# Design review: a minibinder for a fructose PTS IIA component

The binder covers a mostly helical surface of the PTS system fructose IIA component from Selenomonas, where hydrophobic side chains lie alongside polar and charged ones. It is a minibinder of 69 residues. All structures and binding effects here are computed, and none is measured.

Target sequence: MFAIIVGTHGRLAEELLSSVEMIFGEVQNTAAVTFLPGEGPADITAKYEAVLEKLDTSGGVLFLVDIFGGTPYNAACRIVINNEQYGIVTGVSMPMLVDMANTQALDEGTDIRALMEKAASVGQKGIRLFHASAVNS

Starting binder: GKGTIPQVVKRLEEIDAEAKDEAELERRMEAHLKSSGLELTPNAQAALSILVSMSPPMERALKRILARQ

Predicted structure:
């Protein structure tokens, strides 16, 4: 079973996980990590390291972060560069996290690069457009 | 027993791979959802809708099934 770490500016990680649990149910082997006002890179790094000690990381670790190049992303990169079974996907969303929680629960030993590609695809597919013109033509 | 969302979706994906057309797909998906023991609350419906969204045939079938609720 791979681990999931959601890392975001502010409390977004906590709220995303809470919202996913509302519709999907309990999410195992997953942690929310916040980057709060007044914190620096060392603070979120320590938070990541603390959750890594608690999670089952034997199946790899997938970091789902809010934005490319932000502090949650950069701190995760420093960890990921040291382990080929770890990966990062940016732009975390409800569809992305629901799909990864479901994939994790099936526990089929999926390769981390395949998980990253799936998460990215689901996140993109989860963005839909609607405008009144779709009904009026 | 009571079906879980991951187990239900796994079976739906197997049905999608096996079905010859969308009519067979929809019939088999509906039959499985009814027999699974999974309570189709609005929250469960939202999760299922997300989880089948990568297959357009399954997404269309699920929307029709749920519309008949």
């Amino acid at each position: 079973m791979f681990a999931i770490i959601v890392g975001t500016h502010g409390r977004l990680a906590e709220e995303l996980l809470s919202s996913v649990e509302m519709i999907f149910g309990e999410v195992q082997n997953t942690a929310a990590v916040t980057f709060l006002p007044g914190e620096g890179p060392a603070d979120i790094t320590a938070k990541y390291e603390a959750v890594l000690e608690k999670l089952d990381t034997s199946g790899g670790v997938l970091f789902l972060v809010d934005i490319f190049g932000g502090t949650p992303y950069n701190a995760a990169c420093r960890i990921v560069i040291n382990n080929e079974q770890y990966g990062i996907v940016t732009g975390v969303s409800m569809p992305m996290l629901v799909d990864m929680a479901n994939t994790q629960a099936l526990d089929e030993g999926t390769d981390i690069r395949a998980l990253m590609e799936k998460a990215a695809s689901v996140g993109q597919k989860g963005i839909r457009l609607f405008h009144a013109s779709a009904v009026n033509s | 027993g009571k079906g879980t969302i991951p187990q239900v979706v796994k079976r739906l994906e197997e049905i999608d791979a096996e079905a010859k057309d969308e009519a067979e797909l929809e019939r088999r998906m509906e039959a499985h959802l009814k027999s699974s023991g999974l309570e189709l609350t609005p929250n469960a419906q939202a999760a299922l809708s997300i989880l089948v969204s990568m297959s357009p045939p399954m997404e269309r079938a699920l929307k029709r099934i749920l519309a008949r609720q």

On the binder's first helix, Ile5 rests against target Phe24, Pro6 meets target Phe24, Ala105 and Leu106, and Lys10 touches target Leu106 and pairs with Glu108. On its third helix, Asn43 contacts target Met22 and Ile23, Ile50 covers target Pro95 and Val98, and Leu51 sits among target Phe24, Val98, Asp99 and Asn102. Binder Met54, in a loop, lies along target Ser121, Val122 and Lys125, while Glu59 on the fourth helix forms a salt bridge with target Arg128.

Every edit is to the binder, and each variant is built from and compared with the incumbent, the best design so far.

## 1. Asn43 to Ile

There is reason to expect that Asn43 to Ile makes binding much weaker. Asparagine lies against target Met22 and Ile23, but with isoleucine the binder has no reliable placement. Although those neighbors are hydrophobic, a branched, nonpolar side chain may fit poorly here.

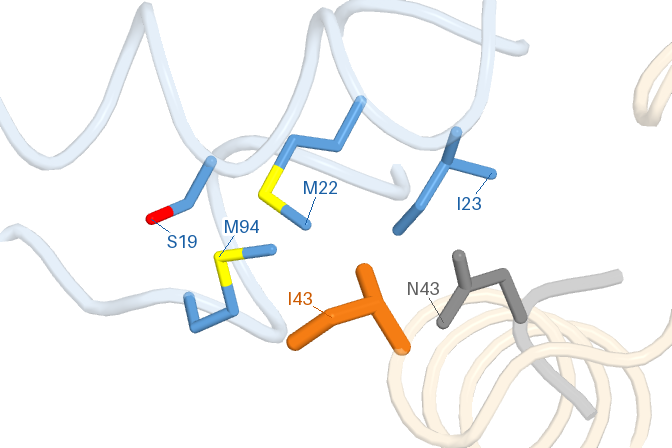
Asn43 to Ile, with the old side chain in gray, the new one in orange, and target Ser19, Met22, Ile23 and Met94 in blue. In every panel, a dashed line is a polar contact in that particular model; only those that persist from model to model count as bonds in the text.

## 2. Asn43 to Val and Ala47 to Met

In the variant with Asn43 to Val and Ala47 to Met, predicted recognition of the target is far poorer than in the incumbent. Ala47, on the third helix, only grazes target Ile23 and Phe24, and no dependable complex emerges after the edits. Crowding by methionine or branching at position 43 could be responsible.

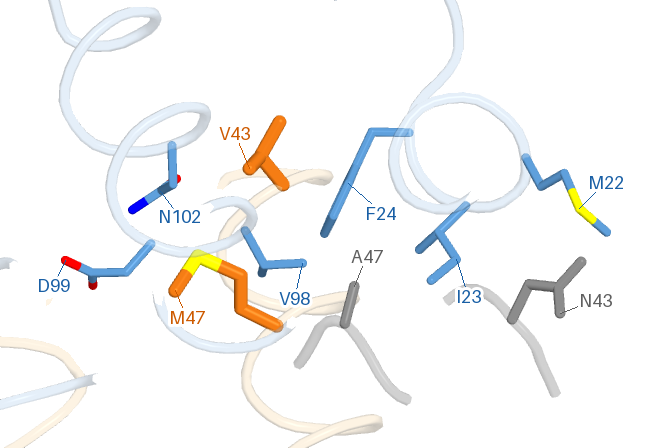
Asn43 to Val and Ala47 to Met, near target Met22, Ile23, Phe24 and Val98.

## 3. Pro6 to Met

As a result of Pro6 to Met, predicted affinity decreases sharply. Proline's compact ring meets target Phe24, Ala105 and Leu106, and a long, flexible chain may be unable to reproduce that fit. The binder's position becomes uncertain.

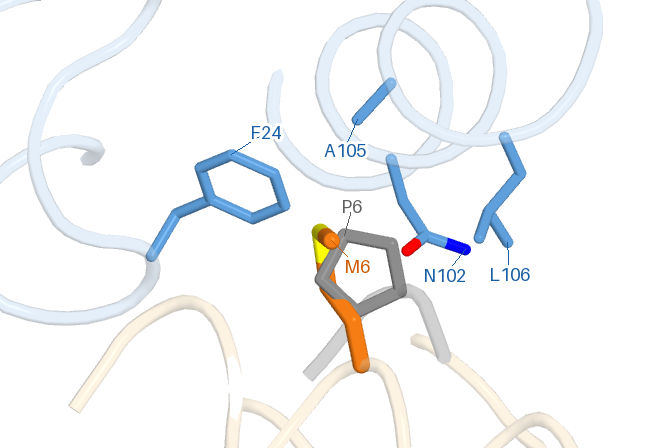
Pro6 to Met, beside target Phe24, Asn102, Ala105 and Leu106.

## 4. Ser53 to Gln

The short version for Ser53 to Gln: better predicted binding. Serine, on the third helix, hardly reaches target Lys125 and Arg128. Glutamine lies against Lys125 and hydrogen-bonds to the backbone of target Val122, so its extra length appears to close a gap. This variant becomes the incumbent.

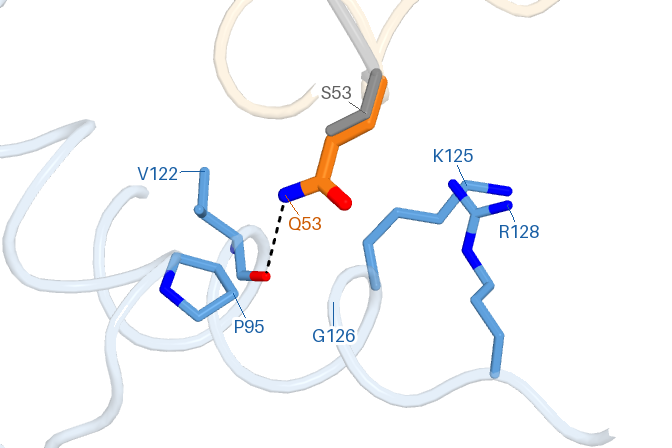
Ser53 to Gln, with target Val122, Lys125, Gly126 and Arg128.

## 5. Pro6 to Trp and Met54 to Glu

Pro6 to Trp with Met54 to Glu is expected to make binding much weaker. In the incumbent, Pro6 also reaches target Asn102, and Met54 covers target Ser121, Val122 and Lys125. The variant cannot be placed reliably. Tryptophan may be too bulky, or glutamate too polar beside Val122.

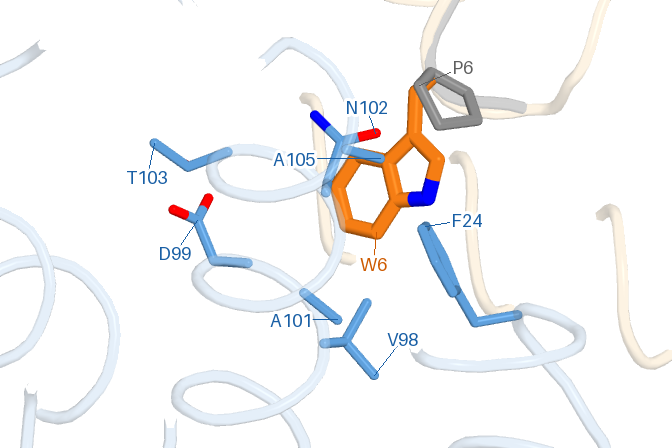
Pro6 to Trp, laid onto the earlier design's pose, with target Phe24, Asn102 and Ala105.

## 6. Leu51 to Phe

In the Leu51 to Phe variant, computed recognition is far poorer than in the incumbent. There, leucine nestles against target Val98, Asp99 and Asn102, whereas phenylalanine yields no convincing bound arrangement. Both are hydrophobic, which suggests that size and shape matter here.

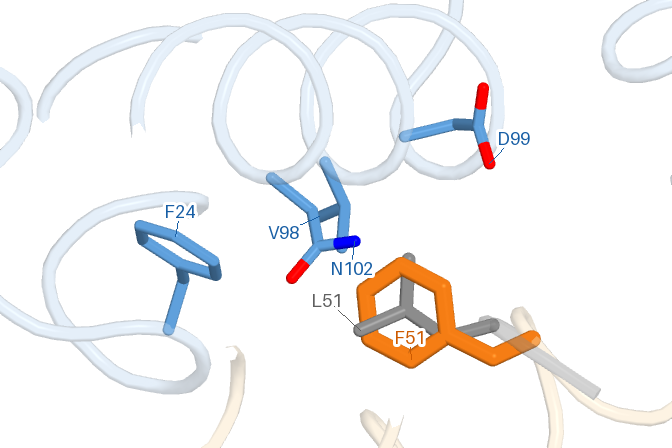
Leu51 to Phe, among target Phe24, Val98, Asp99 and Asn102.

## 7. Ile50 to Tyr and Leu51 to Gln

As a result of Ile50 to Tyr and Leu51 to Gln, modelled affinity falls steeply. Both original side chains touch target Val98, and Ile50 also covers target Pro95. The new contacts are uncertain, but either a large ring or a polar amide could disrupt this hydrophobic patch.

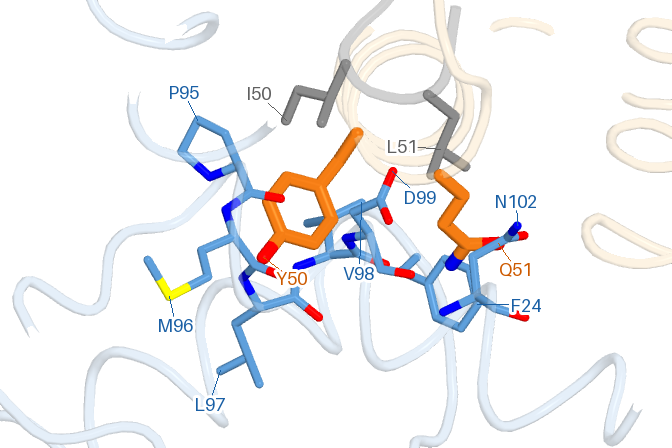
Ile50 to Tyr and Leu51 to Gln, laid onto the earlier design's pose, with target Pro95, Val98, Asp99 and Asn102.

## 8. Leu51 to Arg

The short version for Leu51 to Arg: much worse predicted binding. Target Asp99, which leucine touches, might seem a partner for arginine, yet the binder finds no settled position. A long, charged side chain probably suits the space beside target Val98 poorly.

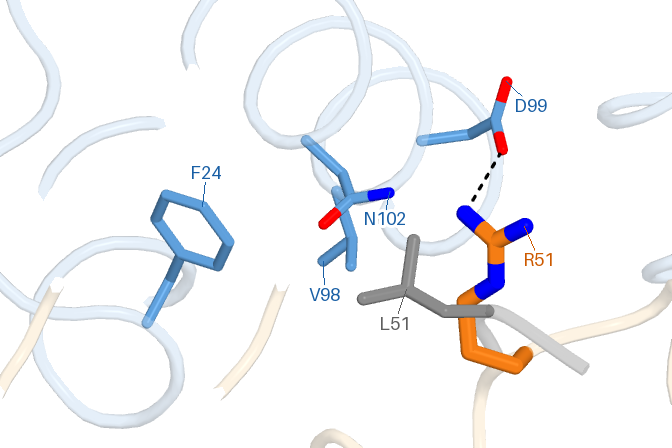
Leu51 to Arg, with target Phe24, Val98, Asp99 and Asn102.

## 9. Ala44 to Trp and Ala47 to Phe

There is reason to expect that Ala44 to Trp with Ala47 to Phe makes binding far weaker. Both third-helix alanines face target Ile23, Ala47 closely and Ala44 only lightly. No trustworthy complex results, perhaps because one or both rings hold the helix away from the target.

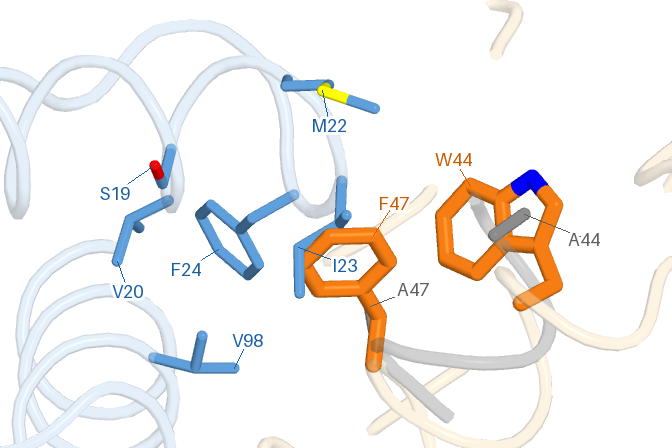
Ala44 to Trp and Ala47 to Phe, laid onto the earlier design's pose, near target Met22, Ile23 and Phe24.

## 10. Ile50 to Val and Leu51 to Met

With Ile50 to Val and Leu51 to Met, predicted recognition is much poorer than in the incumbent. Even these conservative edits leave the binding geometry unresolved. Valine may cover less of target Pro95 and Val98, or methionine may fit less snugly than leucine against target Val98, Asp99 and Asn102.

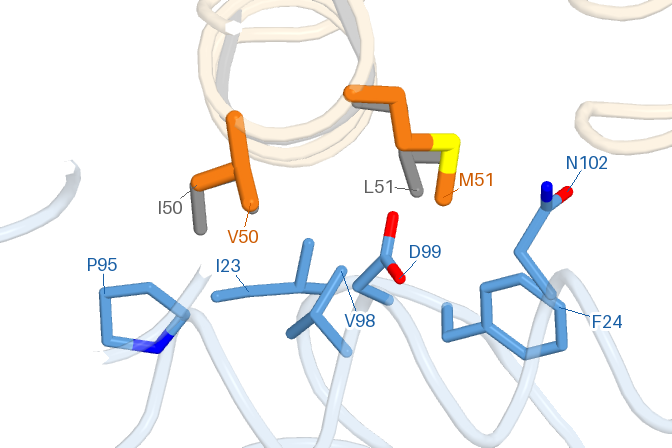
Ile50 to Val and Leu51 to Met, beside target Phe24, Pro95, Val98 and Asn102.

## 11. Leu51 to Tyr

As a result of Leu51 to Tyr, computed affinity decreases greatly. Leucine's contacts with target Val98, Asp99 and Asn102 give way to an ill-defined interface. Together with the phenylalanine result, this suggests too little room for an aromatic ring.

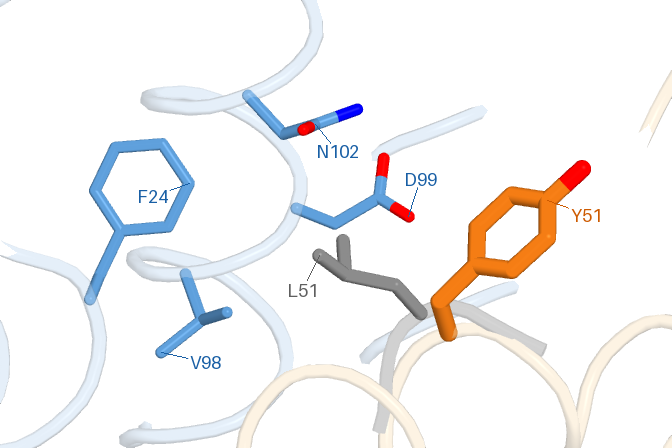
Leu51 to Tyr, laid onto the earlier design's pose, with target Phe24, Val98, Asp99 and Asn102.

## 12. Glu13 to Arg and Ala44 to Ser

The short version for Glu13 to Arg and Ala44 to Ser: binding is predicted to improve. Glu13, on the first helix, has no lasting target contact, while arginine forms a salt bridge with target Asp99, despite the nearby positive charge of target Lys118. Ser44 brushes target Ile23 just as alanine does.

Elsewhere, binder Pro6 loses contact with target Asn102, and binder Lys10 loses its salt bridge with target Glu108. The new charge pair plausibly outweighs these losses, although neither edit is tested alone. Both carry forward in the new incumbent.

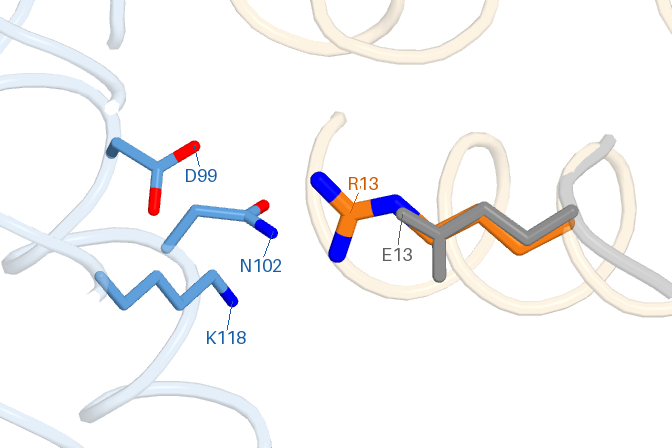
Glu13 to Arg, with target Asp99, Asn102 and Lys118.

## 13. Asn43 to Val and Leu51 to Met

Asn43 to Val with Leu51 to Met is expected to make binding much weaker. In the incumbent, Asn43 meets target Met22 and Ile23, and Leu51 meets target Phe24, Val98, Asp99 and Asn102. The variant has no credible placement. Each edit also fares badly in an earlier pair, but neither is isolated.

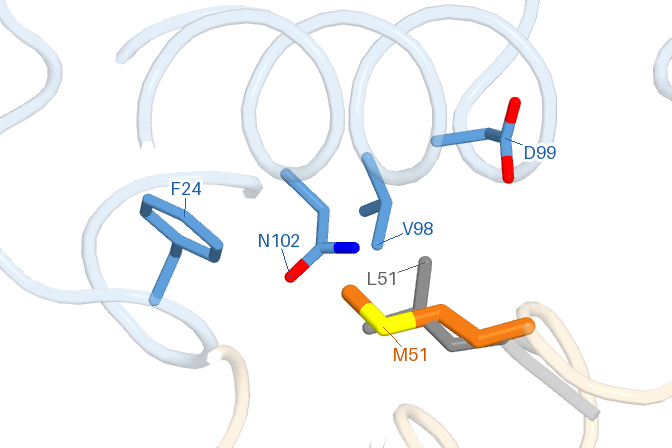
Leu51 to Met, among target Phe24, Val98, Asp99 and Asn102.

## 14. Leu12 to Met

In the Leu12 to Met variant, predicted recognition is about equal to that of the incumbent. Neither side chain at this first-helix position touches the target consistently. Binder Arg13 loses its salt bridge with target Asp99 at no evident cost, a reason not to overrate that pair. The incumbent stays.

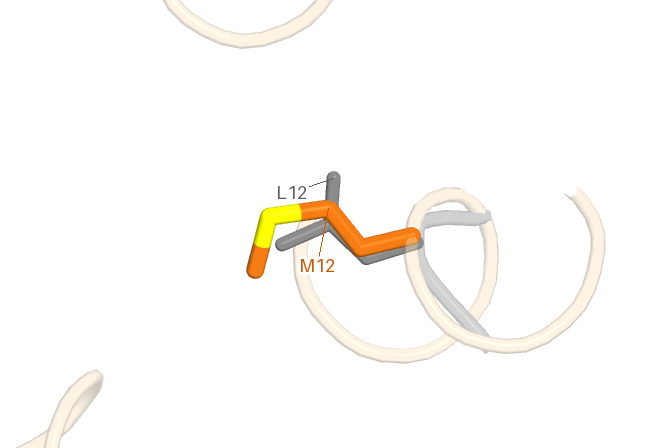
Leu12 to Met, with no target residue close enough to be drawn.

## 15. Thr41 to Asn and Gln53 to Tyr

As a result of Thr41 to Asn and Gln53 to Tyr, predicted affinity increases. Tyr53 keeps the hydrogen bond to the backbone of target Val122 and adds one to that of Gly126. Its packing spreads from target Lys125 to Val122 and Gly126, where the lack of a glycine side chain may let a ring approach closely.

Loop position 41 makes no regular target contact before or after, so tyrosine is the likelier contributor, though this is an inference. Both edits enter the incumbent.

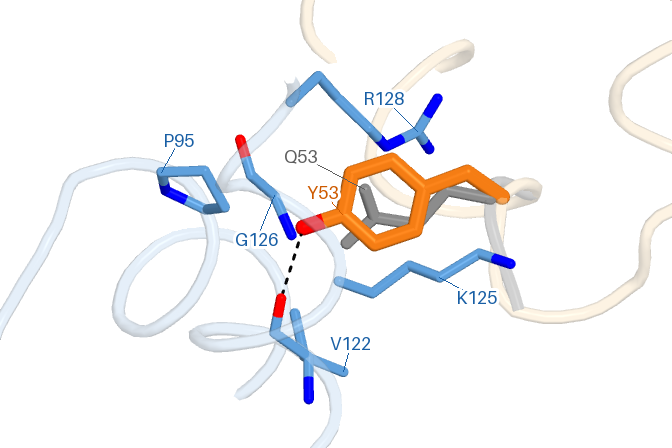
Gln53 to Tyr, with target Pro95, Val122, Lys125 and Gly126.

## 16. Asn43 to Ser and Glu59 to Ile

The short version for Asn43 to Ser and Glu59 to Ile: far worse predicted binding. Ser43 still touches target Ile23 and trades packing against target Met22 for a hydrogen bond to its backbone. Ile59 cannot form the salt bridge with target Arg128 and scarcely reaches it.

The wider interface also shifts. Binder Ala47 and Leu51 lose their packing against target Ile23 and Phe24 respectively, and binder Tyr53 loses its hydrogen bond to target Val122. Binder Pro6, Lys10 and Tyr53 gain contacts with target Asn102, Glu108 and Pro95 respectively, apparently without compensating. Either edit could drive the decline, and neither is kept.

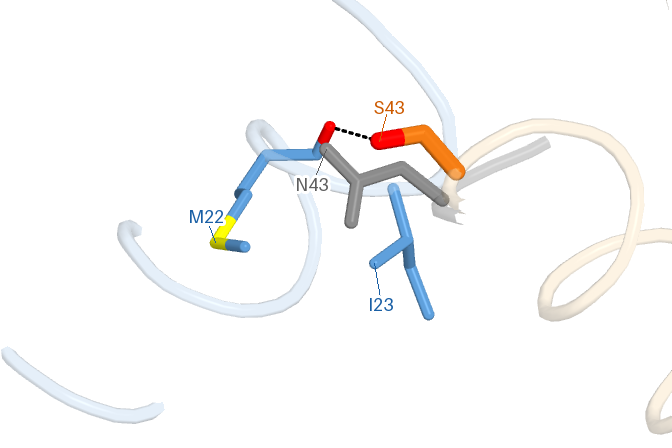
Asn43 to Ser, beside target Met22 and Ile23.

## 17. Ile5 to Trp and Leu51 to Asn

There is reason to expect that Ile5 to Trp with Leu51 to Asn makes binding much weaker. Both original residues lean on target Phe24, and the variant has no well-defined bound position. Tryptophan could crowd that ring, while asparagine would offer it and target Val98 less hydrophobic surface.

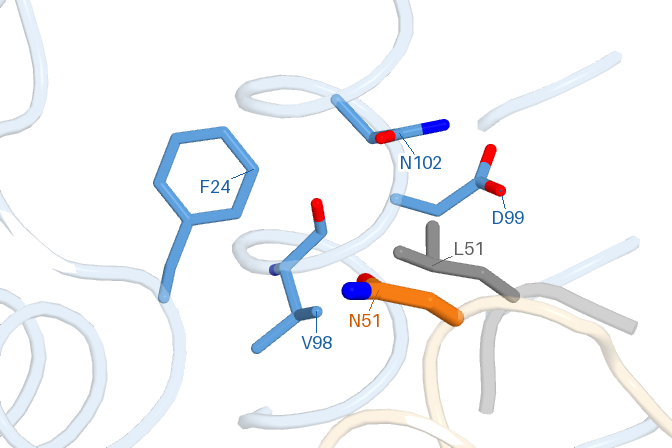
Leu51 to Asn, with target Phe24, Val98, Asp99 and Asn102.

## 18. Leu12 to Met and Tyr53 to Met

With Leu12 to Met and Tyr53 to Met, computed recognition roughly equals that of the incumbent. Position 12 again has no persistent target contact. Met53 covers target Val122, Lys125 and Gly126 without tyrosine's hydrogen bonds, suggesting that packing matters more here. The incumbent stays.

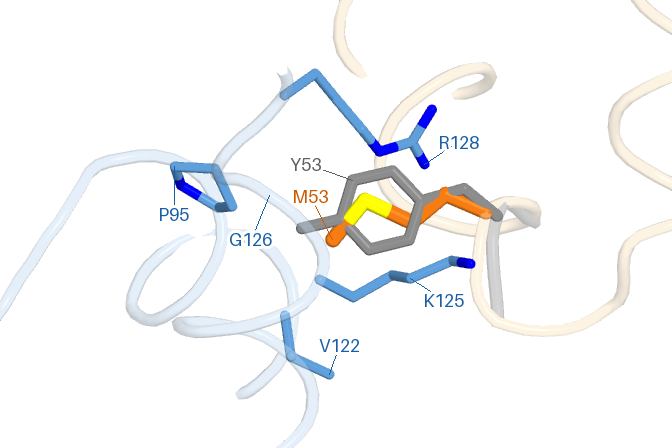
Tyr53 to Met, with target Pro95, Val122, Lys125 and Gly126.

## The resulting design

The best design carries Glu13 to Arg, Thr41 to Asn, Ala44 to Ser and Ser53 to Tyr, the last by way of glutamine. It is predicted to bind far better than the starting design, and its interface is modelled with confidence.

Final binder: GKGTIPQVVKRLREIDAEAKDEAELERRMEAHLKSSGLELNPNSQAALSILVYMSPPMERALKRILARQ

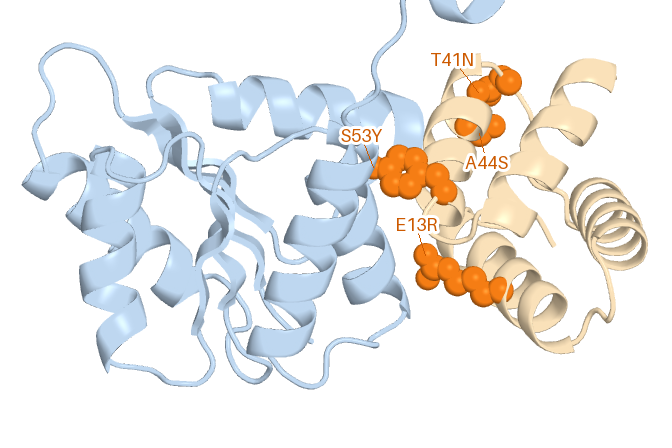
The whole final complex, with the target in pale blue, the binder in pale orange, and side chains that differ from the start as orange spheres.

## What this target wants from a binder

The predictions favor an aliphatic center, with binder Ile50 and Leu51 covering the target around Val98. Leucine at 51 has the firmest support: phenylalanine, tyrosine and arginine each fare far worse alone, as do pairs containing methionine, glutamine or asparagine.

Around target Met22, Ile23 and Phe24, they favor keeping binder Ile5, Pro6 and Asn43, with small side chains at 44 and 47. Methionine at 6 and isoleucine at 43 are disfavored individually, while the case against bulk at 5, 44 and 47 rests on paired edits.

The predicted gains come with edits around this center. Binder position 53 appears to want a side chain long enough to cover target Val122, Lys125 and Gly126, such as tyrosine or methionine. Arginine at 13, facing target Asp99, is favored together with serine at 44. Binder Met54 and the salt bridge from Glu59 to target Arg128 seem worth preserving, although neither position is tested alone.